Changing a Minibinder at the Surface of a NifU Family Protein

The target was a bacterial SUF system NifU family Fe-S cluster assembly protein: MPQQAPEPEFDALYRELILDHYRSPRHHEPLANADVVAEGYNPLCGDEVEIGISFEDGTIKDLSLHGRGCSISLASGSMMTDVVIGKSFDDVTRLSDLFTEMVKDVDAETPEELGDLEALQGVAKFPVRVKCATLAWHTLADGLKQRQAGGVVQHEE

The starting design was a 65-residue minibinder: GEEELRARLRPILEEAAREIMKAESGLEIFNIEFRMLSRMAEEGASESHQPMLRPVDRVIKRRLQ

Modelled complex:
């Protein structure tokens, strides 16, 4: 009877997820035909991130993320790629707001749609790491703004 | 004051760096880091103290490569 199987220790599971994303970052391969390349930098800690983005039908089709930074910055970026691929621009904005609330407010709910990013909920307790956790999200938002601005320019031929 | 806070934070960071140098696994390194971050928060560390983490972050990166 498997009903008595113990659940994993949540702190240990979260740390394993962070380590996994740090050592095996998702979507690290270069995009052949990125539509936008966005760059982000945190001058306080020196964290850097670069995101190549391809779009399809108003959604993110694929991402390439490269970064240098602390463990939380790199894990957050990797986890973000898994959650935002396939999402519309409005959904990405909503997910970014949900994640930002989670890492800034110890009492915030942890929505299921954040997936592995749930492992970073403890960042709300560590103010020194909040900007590390959000850098990739701000960089992605910049990339989406670049696409929307470029999308209003038309050539008449 | 701010100088007194930094004086309390510095030993926490130095101890964590020493423990990370002795750690035997990546999971142990992250456990040490998160314990350090928790102790810093208990002392009142804020966003402005991010630069104090740079030497520890450098050690973590070297150990996790």
């Amino acid at each position: 009877m498997p009903q008595q199987a113990p659940e994993p220790e949540f702190d240990a599971l979260y740390r394993e997820l962070i380590l996994d994303h740090y050592r095996s970052p998702r979507h690290h391969e270069p995009l052949a035909n990125a539509d936008v390349v966005a760059e982000g930098y945190n001058p306080l800690c020196g964290d850097e991130v670069e995101i190549g983005i391809s779009f399809e039908d108003g959604t993110i089709k694929d991402l390439s993320l490269h970064g240098r930074g602390c463990s939380i910055s790199l894990a957050s970026g990797s986890m973000m790629t898994d959650v935002v691929i396939g999402k519309s621009f409005d959904d990405v904005t909503r997910l970014s707001d949900l994640f930002t609330e989670m890492v800034k407010d110890v009492d915030a709910e942890t929505p299921e749609e954040l997936g592995d990013l749930e492992a970073l909920q403890g960042v709300a307790k560590f103010p020194v790491r909040v900007k590390c956790a959000t850098l990739a999200w701000h960089t992605l938002a910049d990339g989406l703004k670049q696409r929307q601005a470029g999308g209003v320019v038309q050539h008449e031929e | 004051g701010e100088e007194e806070l930094r004086a309390r934070l510095r030993p926490i960071l130095e101890e964590a760096a020493r423990e990370i140098m002795k750690a035997e696994s990546g999971l142990e390194i992250f456990n040490i880091e998160f314990r350090m971050l928790s102790r810093m928060a208990e002392e009142g560390a804020s966003e402005s103290h991010q630069p104090m983490l740079r030497p520890v972050d450098r050690v973590i990166k070297r150990r996790l490569q």

The site combined helical target residues, including R15, I18, L19, Y22, I72 and K131, with loops carrying P43 to C45, C70, and F126 to R129. The binder faced it with its second and third helices. All structures and outcomes here were computed, and none was tested by experiment. Each variant was made from the best design so far, the incumbent, and compared with it.

The first variant was E33D/L37Q, in helix 2. E33 had hydrogen-bonded to target S71 and formed a salt bridge with R129, while L37 lay against target F126 and R129. The binder was predicted to bind far more weakly, with no reliable pose. Shorter reach at 33 or lost hydrophobic contact at 37 could have been responsible.

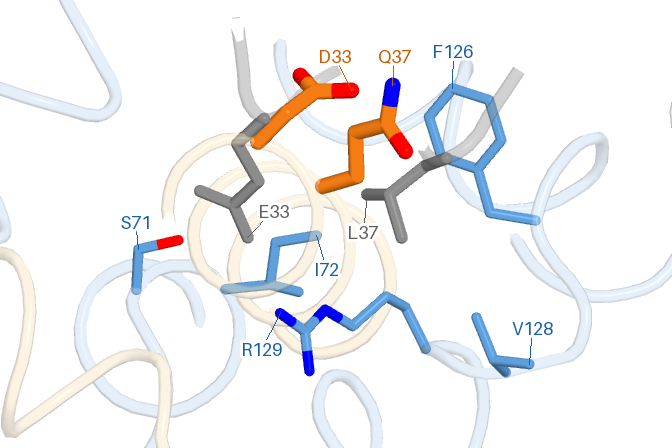
E33D/L37Q laid onto the incumbent's pose near target S71, F126 and R129, with old side chains gray, new ones orange and target residues blue. Dashes in these pictures mark polar contacts in a single prediction; the description keeps to bonds found in a majority of the models.

G26V/L27M also altered helix 2. G26 had grazed target L19 and R23, and L27 had rested on target R15 and E16. The computed outcome was a loss. V26 reached L19, but M27 kept only E16, and binder F34 lost target I18. The new side chains may have shifted the helix's fit.

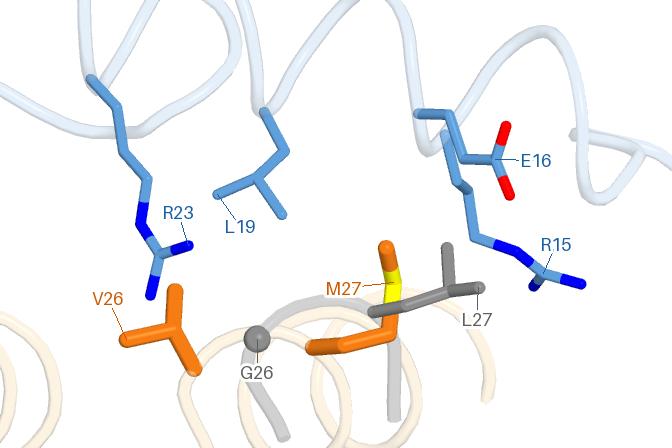
G26V/L27M with target R15, E16, L19 and R23.

L37Y put an aromatic ring where leucine had met target F126 and R129. The predicted verdict was a loss. Tyrosine kept both contacts and hydrogen-bonded to R129, but binder E33 lost its salt bridge to that arginine. The new bond may have come at the expense of a more valuable one.

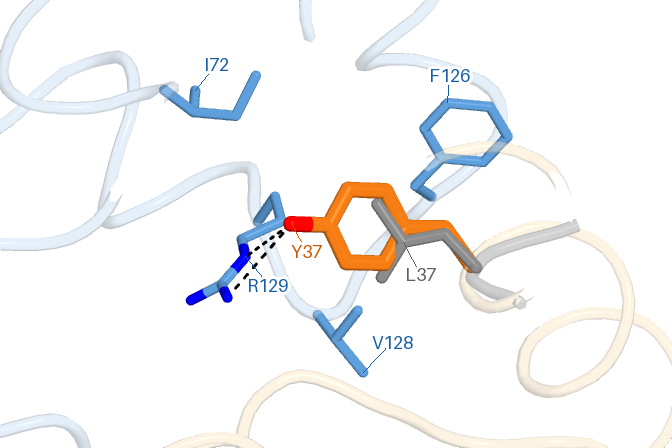
L37Y with target I72, F126, V128 and R129.

M40A/K61Y changed two peripheral residues: M40 in helix 2 had brushed target V128, and K61 in helix 3 target Y22 and G69. This form was predicted to perform far worse than the incumbent and could not be placed with confidence. Such faint contacts did not explain the result.

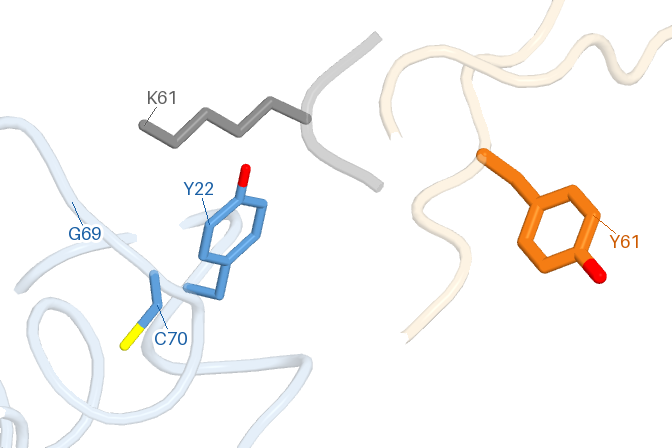
K61Y laid onto the incumbent's pose near target Y22, G69 and C70.

Next came R54Y/D57S, in helix 3. R54 had hydrogen-bonded to the backbone of target P43 and L44 and touched C45; D57 had touched target C70 and paired with R129. Predicted affinity was greatly lowered, and no dependable pose emerged. Removing two polar anchors was the likely cause, though their shares could not be separated.

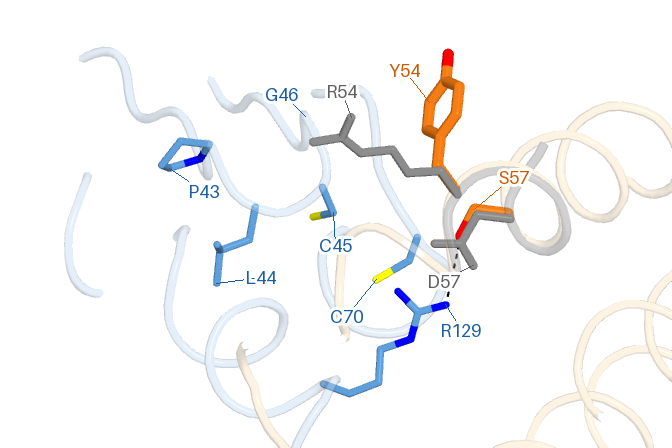
R54Y/D57S with target P43, L44, C45, C70 and R129.

L64E replaced a leucine that lay against target Y22, near the end of helix 3. The variant performed far worse than the incumbent in the prediction, with its placement uncertain. A carboxylate is costly to strip of water and was probably a poor partner for the aromatic ring.

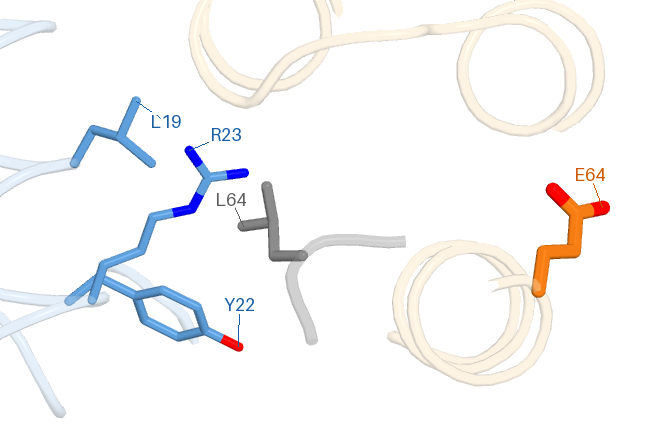
L64E laid onto the incumbent's pose near target L19, Y22 and R23.

L53N/R54E changed neighbors in helix 3. L53 had covered target V128, and R54 had held the backbone of target P43 and L44. The binder was expected to bind much more weakly and had no convincing pose. Asparagine offers less hydrophobic surface, and glutamate cannot donate hydrogen bonds to backbone carbonyls; either could have mattered.

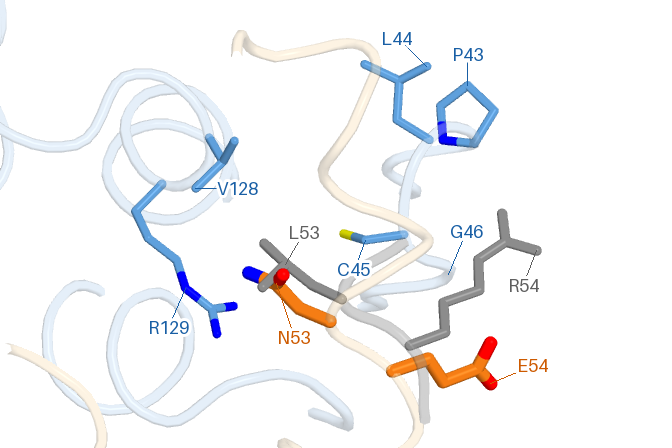
L53N/R54E with target P43, L44, C45, V128 and R129.

In G26L/F30V, the glycine had lightly touched target L19 and R23, while the phenylalanine had spread across target I18, L19, Y22 and S71. The modelled outcome was a loss. L26 settled against L19 and R23, but V30 met only target R15, which binder L27 no longer touched. Valine was probably too short for this hydrophobic patch, although added bulk at 26 may also have contributed.

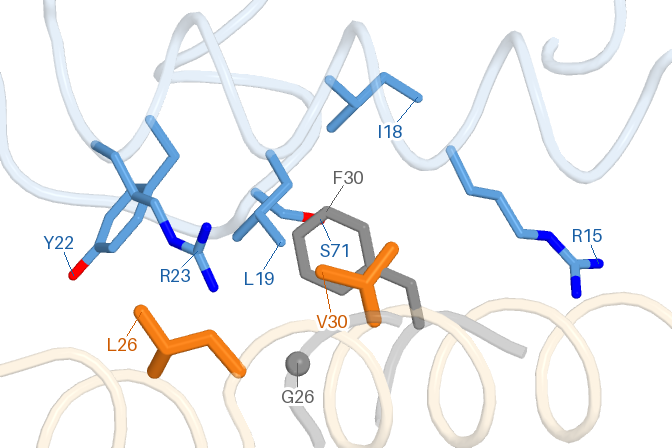
G26L/F30V with target R15, I18, L19, Y22, R23 and S71.

D57K reversed the charge of the aspartate that touched target C70 and paired with R129. The computed verdict was a large loss, without a trustworthy pose. This single change suggested that the acid mattered, since lysine would both remove the salt bridge and set a positive charge beside the arginine.

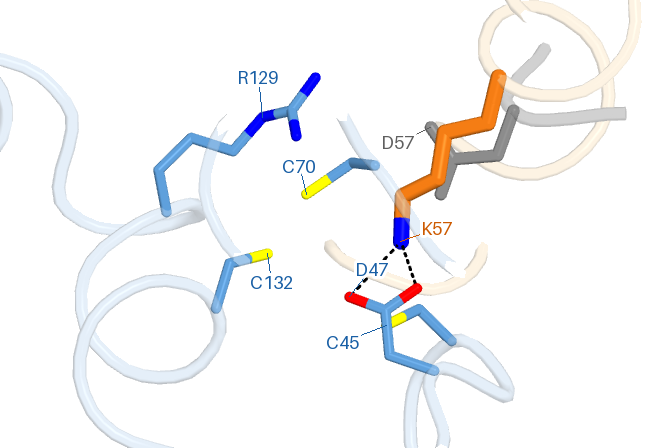
D57K with target C45, C70 and R129.

F34G/E47D altered both helices. F34 had nestled among target R15, I18, I72 and F126, and E47 had formed a salt bridge with target K131. This form was predicted to fare far worse than the incumbent, and its position was unresolved. Glycine removes the ring and tends to destabilize helices, while aspartate has less reach than glutamate, so both changes were suspect.

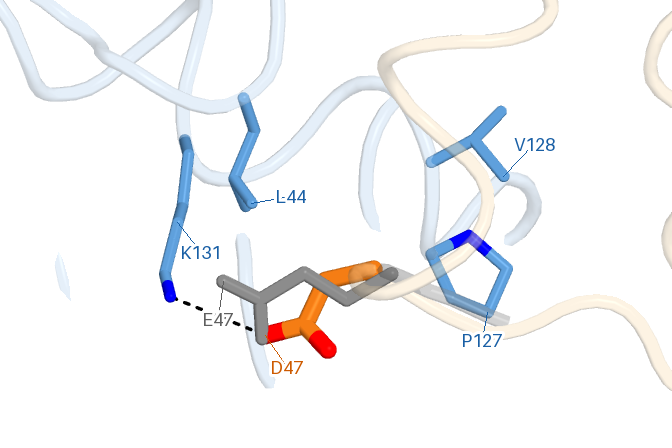
E47D with target L44, P127, V128 and K131.

Q50E/K61E placed two acids in helix 3. Q50 had hydrogen-bonded to target N42 and the V128 backbone and lain against L44 and V128; K61 had only skimmed target Y22 and G69. Predicted affinity was raised, and this variant became the incumbent. E50 lost the backbone bond but kept the other contacts and added target C45 and C132, despite lying near the like charge of target D47. E61 formed a salt bridge with target R68. Better charge matching plausibly helped, but neither change was tested alone.

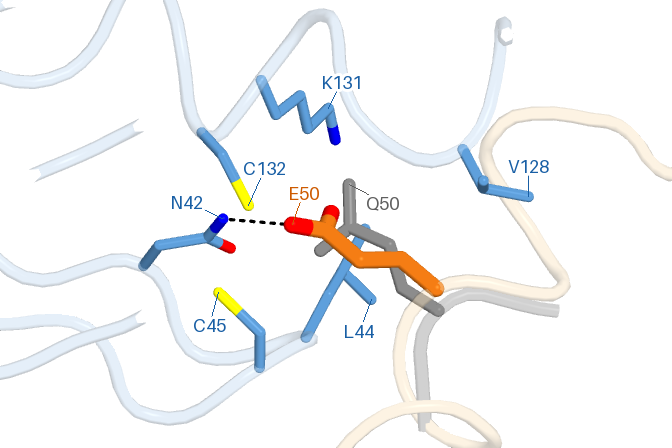
Q50E with target N42, L44, C45, V128 and C132.

N31D/R58V followed. N31 in helix 2 had hydrogen-bonded to target R15, and R58 in helix 3 had sat near the like charge of target R68. The variant performed far worse than the incumbent in the prediction, yielding no credible pose. Both changes looked electrostatically reasonable, and the contacts left the result unexplained.

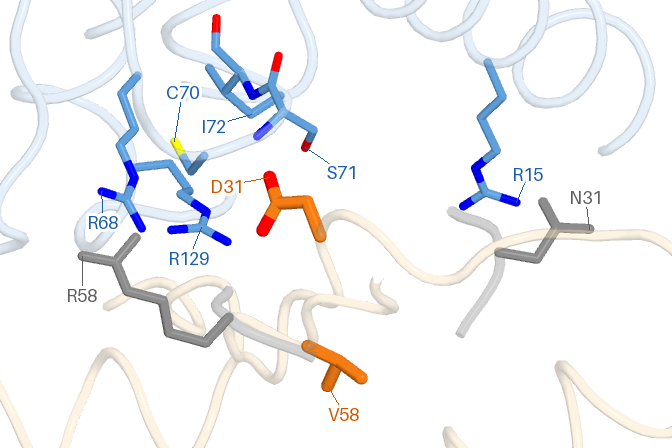
N31D/R58V laid onto the incumbent's pose near target R15 and R68.

L64I exchanged the leucine on target Y22 for its isomer. The binder was predicted to bind about as strongly as before, and the incumbent stayed. Isoleucine touched target L19 and R23 as well as Y22. Taken with L64E, this suggested that hydrophobic character mattered more here than exact shape.

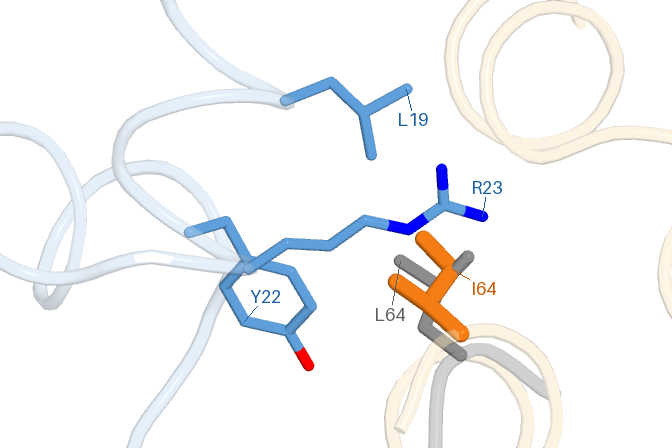
L64I with target L19, Y22 and R23.

M40E put a charge in place of the methionine at the edge of target V128. The computed outcome was a large loss, with no secure placement. The marginal contact hardly accounted for this. Since the variant containing M40A had also fared badly, methionine may have supported the binder's own fold.

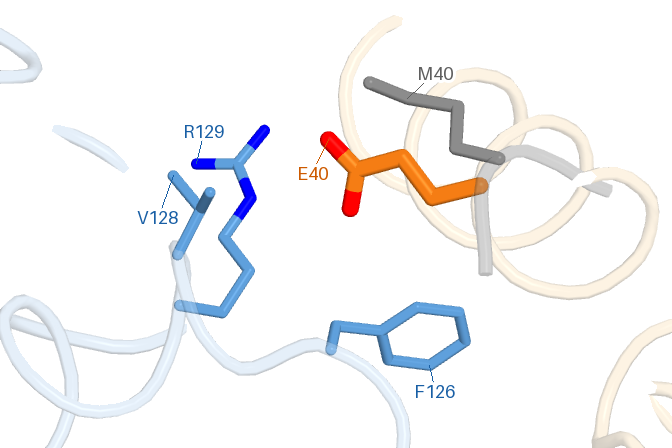
M40E with target F126, V128 and R129.

F30M replaced the ring lying across target I18, L19, Y22 and S71. The predicted verdict was a gain, and the change was carried forward. Methionine kept I18, L19 and S71 while giving up Y22. Its flexible chain may have fitted more comfortably than the rigid ring while retaining the reach that valine lacked.

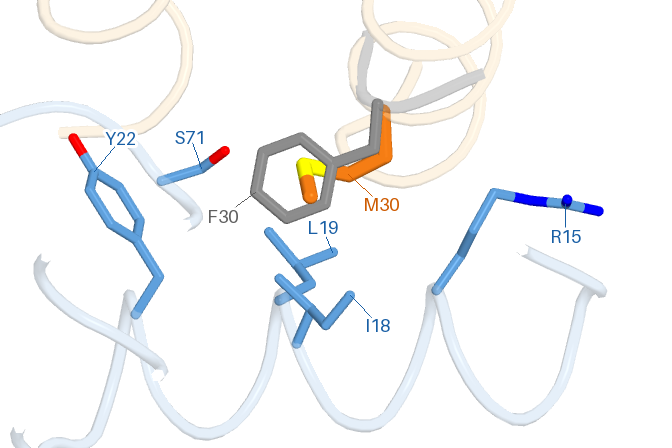
F30M with target I18, L19, Y22 and S71.

E33Y replaced the glutamate bonded to target S71 and R129. This form was predicted to perform better than the incumbent and took its place. Y33 lay against target I72 and hydrogen-bonded to R129, while binder E50 gained a salt bridge to that arginine. Tyrosine probably added hydrophobic contact as E50 took over the charge pairing, so the benefit may have depended on the earlier Q50E.

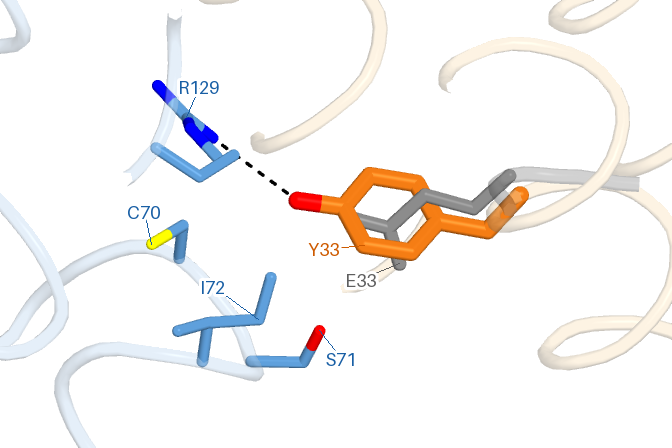
E33Y with target C70, S71, I72 and R129.

The best design overall carried F30M/E33Y/Q50E/K61E. It was predicted to bind far better than the starting design, with a confidently modelled interface. Its sequence was: GEEELRARLRPILEEAAREIMKAESGLEIMNIYFRMLSRMAEEGASESHEPMLRPVDRVIERRLQ

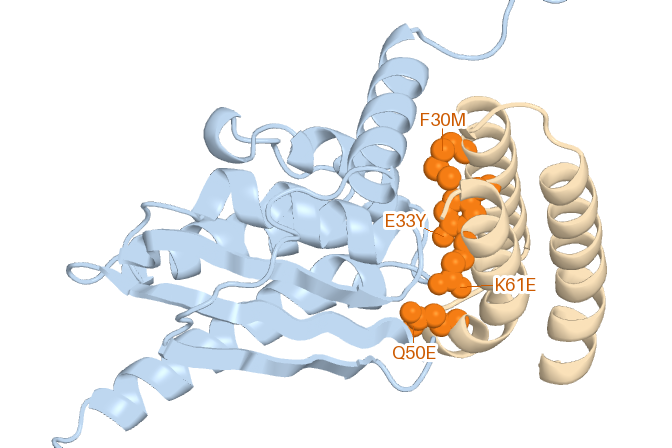
The final complex, with the target pale blue, the binder pale orange and side chains differing from the start shown as orange spheres.

The predictions favored a hydrophobic face on helix 2: leucine at 27 against target R15 and E16, methionine at 30 on target I18 and L19, phenylalanine at 34 among target I18, I72 and F126, and leucine at 37 on target F126. Helix 3 extended this cover with leucine at 53 on target V128 and leucine or isoleucine at 64 on target Y22.

They also favored polar partners for the target's basic residues. Target R129 was central, met by acids at binder positions 50 and 57 and tyrosine at 33. Binder E47 paired with target K131, E61 with target R68, and N31 with target R15, while binder R54 bonded to the target backbone from P43 to C45. Support for several of these positions came only from modelled contacts and paired changes.

Single changes argued against lysine at 57, glutamate at 40 or 64, and tyrosine at 37. Paired changes gave less certain warnings against enlarging G26, shrinking 30 or 34, and replacing R54.